# A nanobody interface on an Alistipes DUF4377 domain-containing protein

## The starting complex

The starting design is a 117-residue nanobody (VHH) that engages a DUF4377 domain-containing protein from Alistipes through all three CDR loops and part of its framework. Every structure and binding outcome here is a computational prediction, and none comes from an assay. Residues are numbered sequentially along each chain, without an antibody numbering scheme.

Target sequence: MKRILILCSTLIALAFASCARDEERVELWTVASEMGIAHGVFNLQPALMIRTDESAAWRPMFDNIEGFTYEPGYEYRIRVRINPVAEPMADAPSSKYALVELYEKRPASSNIPTEYYPEFTMEVGPSFSHVDGVDYLSVRLPDYGVVTEWQPWPWPIDGFDYEEGHIYRLRIGTSVTPAPEEPGRFVVKYTMLELLDVTDAQL

Starting nanobody: QVQLVESGGGLVQSGDSLRLSCTASGRLSSIYPLGWYRQAPGKRRELVADIFFETFIFYADSVKGRFTISRDNTKDTVYLQMNSLKPEDTAVYYCNAFDVREQKNYWGKGTQVTVSS

Binder P33, D50, F52 and F56 gather around target F42, while binder I31 and F53 lie against target P152. CDR3 runs past target N43, Q45 and W155 toward V187, and framework residue Y37 hydrogen-bonds to target H39 and N43. Each step mutates the best design so far, called the incumbent, and is judged against it.

## CDR2 and CDR1 near target F42 and Y136

Step 1 is F52L, at a CDR2 phenylalanine that rests on target F42 and P154. The modelled interface improves, and the variant becomes the incumbent. Leucine keeps both contacts and adds target W155, while binder L47 and F53 gain packing nearby. A smaller, more flexible hydrophobic group probably settles more easily among these rings.

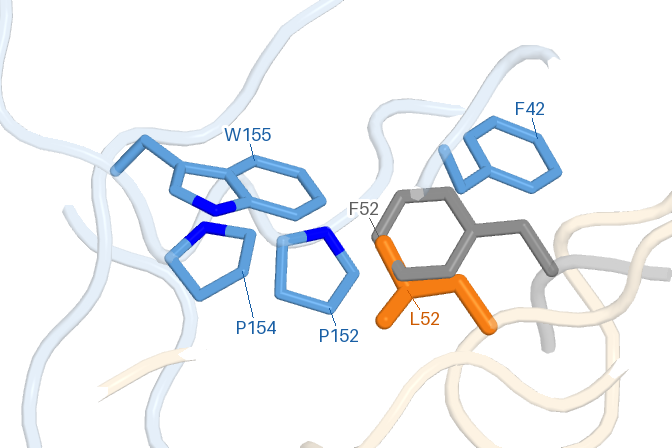
F52L beside target F42, P152, P154 and W155, with the old side chain gray, the new one orange and target residues blue. Only one of the repeated predictions is pictured each time, with dashes for its possible hydrogen bonds; the text goes by what most predictions agree on, which may be fewer bonds.

In step 2, D50I replaces an aspartate that lies against target F42 and hydrogen-bonds to the backbone of V41 and F42. The modelled interface deteriorates sharply, so D50 stays. The variant has no reliably predicted binding position. Isoleucine cannot accept hydrogen bonds, and it would probably leave those backbone groups buried without a partner.

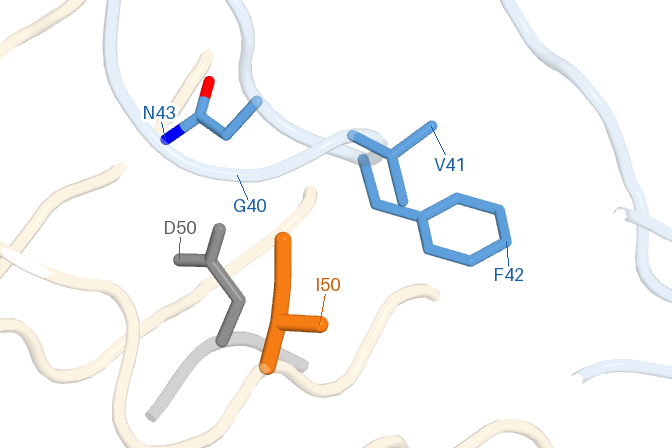
D50I with target G40, V41, F42 and N43.

Step 3, I31N/L52F, changes an isoleucine touching target Y136 and reverses the mutation at the leucine touching target F42, P154 and W155. A large deterioration follows, and the pair is dropped. N31 hydrogen-bonds to Y136 and F52 keeps the leucine's partners, but binder D50 loses its bond to the target V41 backbone. The reversal probably accounts for some of the loss, given step 1, but the asparagine's share is not isolated.

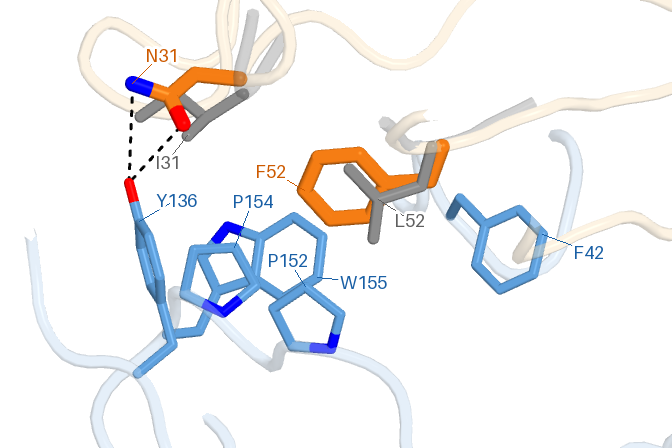
I31N/L52F with target F42, Y136, P152, P154 and W155.

F56I, in step 4, alters a CDR2 ring that spans target F42, V139, L141, V146 and Q151. The modelled interface deteriorates, and the incumbent stands. Isoleucine no longer reaches V139 or L141, which suggests that it is too small to cover this broad hydrophobic surface.

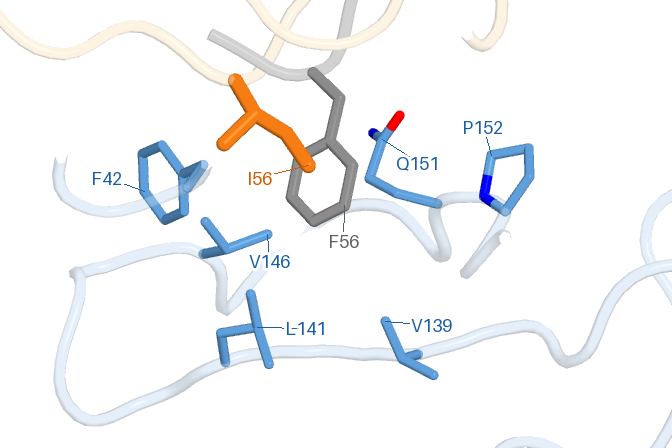
F56I with target F42, V139, L141, V146, Q151 and P152.

Step 5 returns to the isoleucine on target Y136 with I31L. This worsens the modelled interface, and I31 is retained. Leucine still touches Y136, although the hydrogen bond from binder Y37 to target N43 disappears. The local contacts offer no clear explanation.

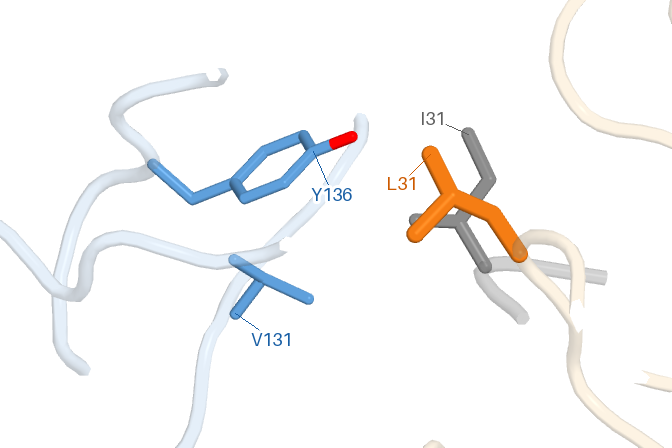
I31L with target V131 and Y136.

## CDR3 near target Q45 and R185

Step 6 makes K104Y/N105S. The lysine only grazes target R185, whereas the asparagine lies against target Q45 and hydrogen-bonds to it. The modelled interface improves, and both mutations are carried forward. Serine keeps the bond to Q45, tyrosine just brushes target N64, and binder T55 gains a backbone hydrogen bond to target Q151. Removing a positive charge near R185 may help, as may a shorter polar group at Q45, but neither mutation can be credited alone.

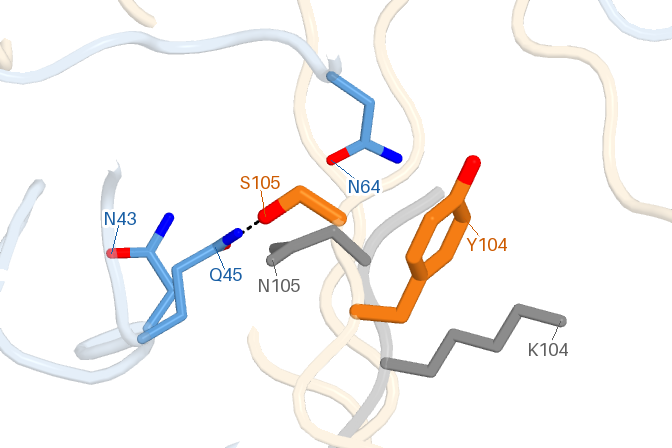
K104Y/N105S with target N43, Q45 and N64.

In step 7, Q103R/S105D replaces that serine, bonded to target Q45, along with a glutamine that packs against target V187 and V188 and hydrogen-bonds to the V188 backbone. The modelled interface becomes much worse, and neither mutation is kept. R103 still touches V187 but trades the V188 bond for a backbone bond to target R185, and D105 meets Q45 without a hydrogen bond. These sites may prefer neutral polar groups, though the two effects cannot be separated.

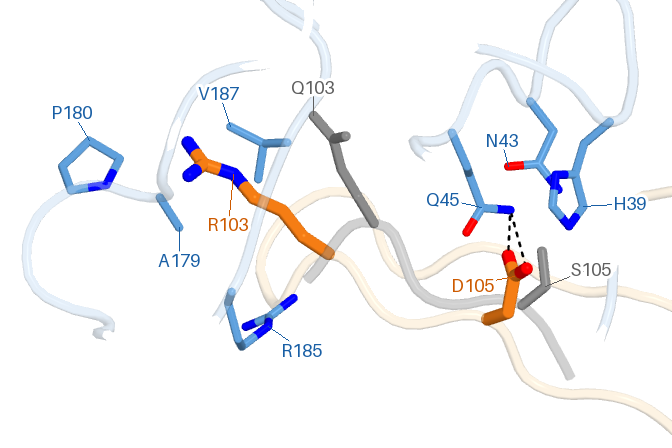
Q103R/S105D with target Q45, R185, V187 and neighbouring residues.

## The surface around target P152 and W155

Step 8, F53Y, adds a hydroxyl to the CDR2 ring lying on target V131, Y136 and P152. The modelled interface deteriorates markedly, so phenylalanine remains. Tyrosine touches target Q151 and P152 and hydrogen-bonds to the P152 backbone, but leaves V131 and Y136. The hydroxyl seems to draw the ring away from packing that is worth more than the new bond.

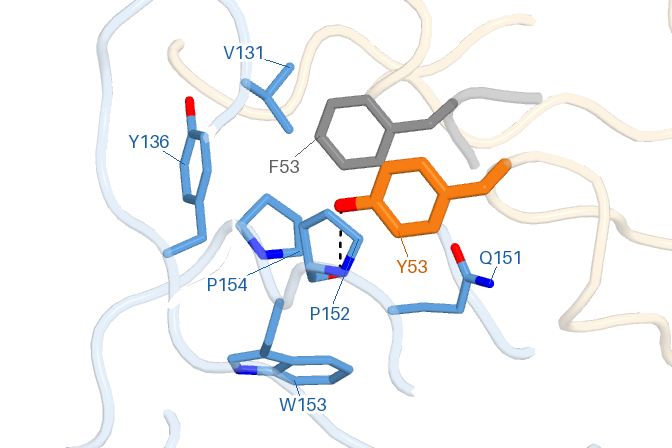
F53Y with target V131, Y136, Q151, P152, W153 and P154.

P33V, in step 9, replaces a CDR1 proline in contact with target F42 and W155. The result is an improved modelled interface and a new incumbent. Valine touches only F42, but there are gains elsewhere: binder F58 meets target F42, F98 meets target L44, and S105 adds a backbone hydrogen bond to target Q45. Valine may preserve hydrophobic contact while easing proline's restriction on the backbone, letting the nanobody seat better.

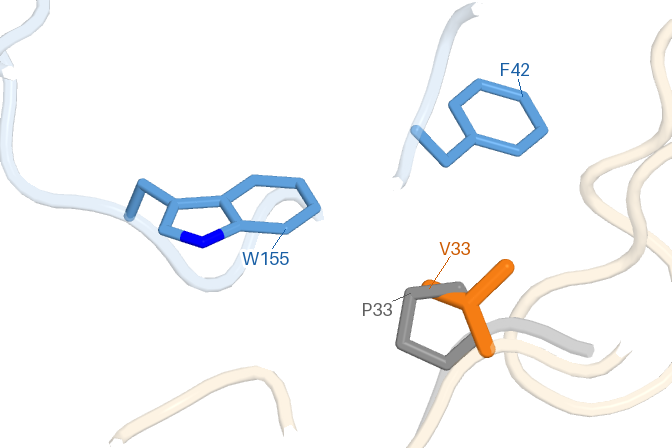
P33V with target F42 and W155.

Step 10 combines L52G/F58Y, at the leucine on target F42, P154 and W155 and the phenylalanine on target V41, F42 and Y144. The modelled interface deteriorates severely, and the pair is discarded. No dependable placement is predicted, so new contacts cannot be read. Glycine plausibly leaves a cavity and loosens CDR2, but the added hydroxyl at position 58 could also contribute.

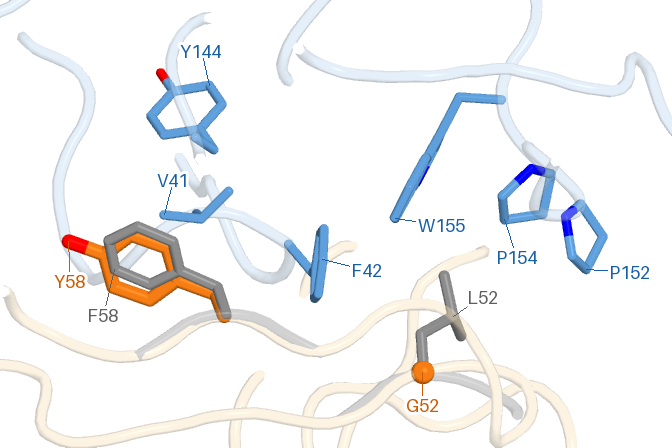
L52G/F58Y, laid onto the earlier design's pose, with target V41, F42, Y144, P152, P154 and W155.

Step 11 introduces F56M, where the ring now covers target F42, V139, L141, V146, Q151, P152 and W153. The modelled interface worsens, leaving the incumbent in place. Methionine retains only F42 and Q151. As with isoleucine, hydrophobicity appears insufficient without the breadth of an aromatic ring.

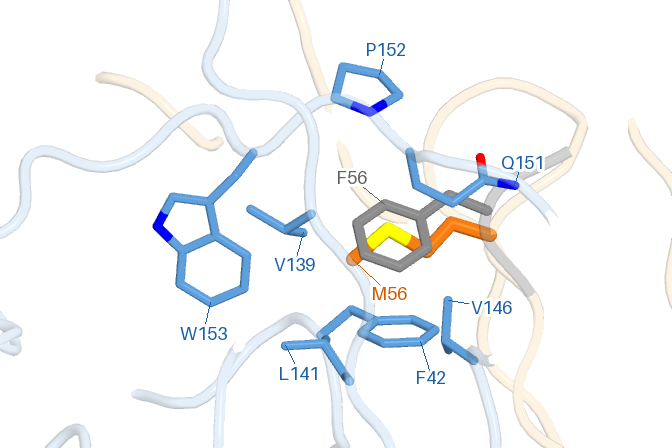
F56M with target F42, V139, L141, V146, Q151, P152 and W153.

In step 12, F53A/F56V shrinks that same ring together with the one on target V131, Y136 and P152. The deterioration is large, and both phenylalanines stay. The prediction settles on no trustworthy binding position. Losing so much nonpolar surface is the likely cause, although it cannot be apportioned between the mutations.

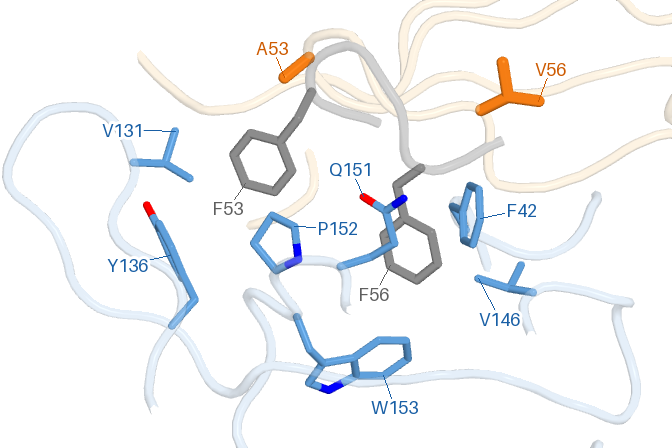
F53A/F56V, laid onto the earlier design's pose, with target F42, V131, Y136, V146, Q151, P152 and W153.

## The target's V41–N43 loop and its surroundings

Step 13 is I57Y, at a CDR2 residue in only marginal contact with target F42 and V146. The modelled interface deteriorates greatly, and the mutation is rejected. Tyrosine finds no consistent partner on the target, the nanobody shifts, and binder Y37 and D50 lose hydrogen bonds to the backbone of target G40 and V41, respectively. I57 may matter indirectly, by supporting the shape of CDR2.

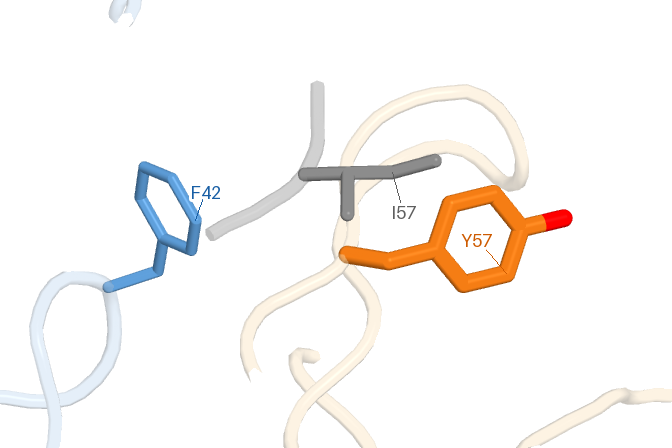
I57Y with target F42.

Next door, step 14 makes F58V, replacing the ring on target V41, F42 and Y144. Here the modelled interface improves, and the variant takes over as incumbent. Valine keeps the same partners, while binder R44 gains a salt bridge to target E115, F53 reaches target P154 and F98 reaches target F42. The ring's extra bulk seems unnecessary, and removing it may allow a closer fit.

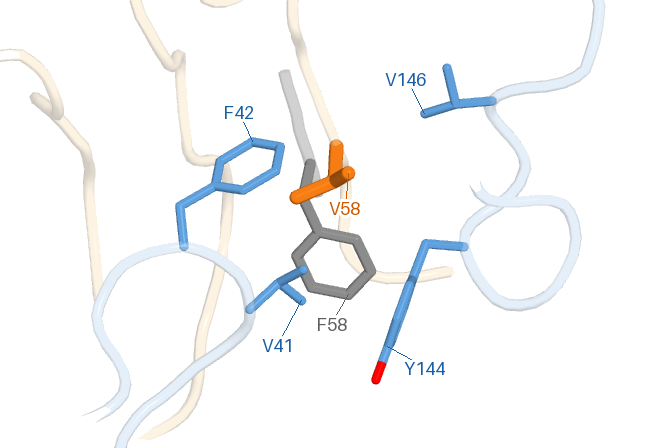
F58V with target V41, F42, Y144 and V146.

V33N, in step 15, puts an amide in place of the valine on target F42. A steep deterioration results, and V33 is kept. Asparagine hydrogen-bonds to target N43 instead, the nanobody moves, and binder L52 loses target P154 and W155. Proline and valine both offer F42 a nonpolar surface, for which the new bond is apparently a poor substitute.

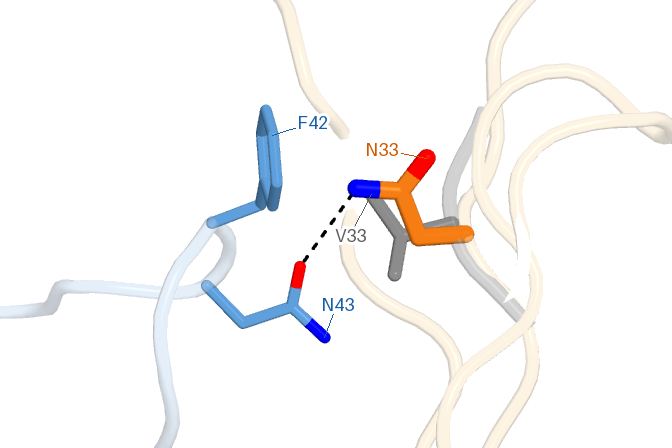
V33N with target F42 and N43.

Step 16, F53L, changes the ring that now rests on target V131, Y136, P152 and P154. The modelled interface is much poorer, and the incumbent holds. Leucine keeps V131 and P152 but loses Y136 and P154, and binder L52 and F56 also shed contacts. Taken with F53Y, this suggests that the site needs a ring that is both broad and nonpolar.

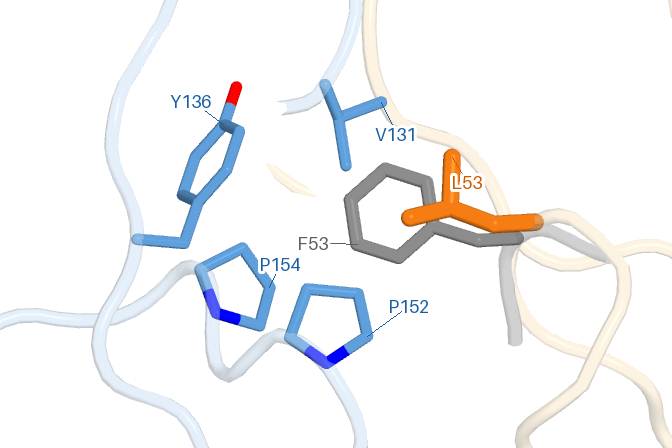
F53L with target V131, Y136, P152 and P154.

## The resulting complex

The best design overall comes from step 14 and carries P33V/F52L/F58V/K104Y/N105S. Its modelled interface is greatly improved over the start and is predicted with confidence.

Final nanobody: QVQLVESGGGLVQSGDSLRLSCTASGRLSSIYVLGWYRQAPGKRRELVADILFETFIVYADSVKGRFTISRDNTKDTVYLQMNSLKPEDTAVYYCNAFDVREQYSYWGKGTQVTVSS

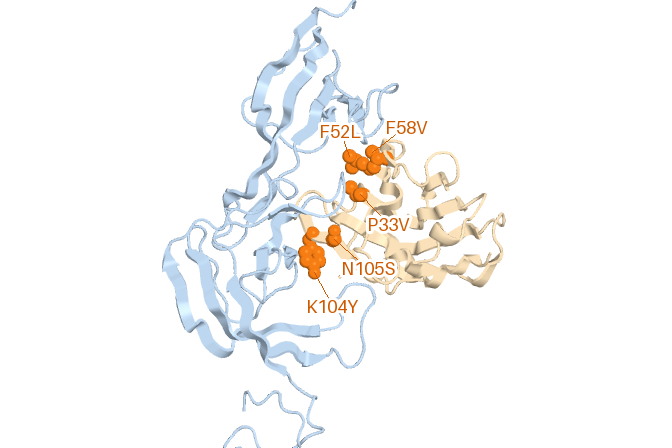
The whole final complex, with the target pale blue, the binder pale orange and side chains that differ from the start as orange spheres.

## What this target wants from a binder

The predictions favor a hydrophobic enclosure around target F42, with side-chain size matched to each site. Compact aliphatic residues suit binder positions 33, 52 and 58, as valine, leucine and valine. Phenylalanine is favored at 53, against target V131, Y136, P152 and P154, and at 56, where it reaches target V139, L141 and V146. Binder D50, I31 and I57 each outperform the replacement tried singly at that position.

Along CDR3, the predictions favor neutral hydrogen-bonding residues, with Q103 at the target V188 backbone and S105 at target Q45, accompanied by Y104, although this evidence comes from paired mutations. Binder Y37, F98 and V100 also make contact in the final model, but their preferences are untested.

The predictions disfavor shrinking the rings at 53 and 56, making position 50 hydrophobic, placing a bulky ring at 57, and adding charge at 103 and 105 together. They also disfavor exchanging nonpolar packing for a hydrogen bond: at positions 31, 33 and 53, each variant that makes this trade has a much poorer modelled interface.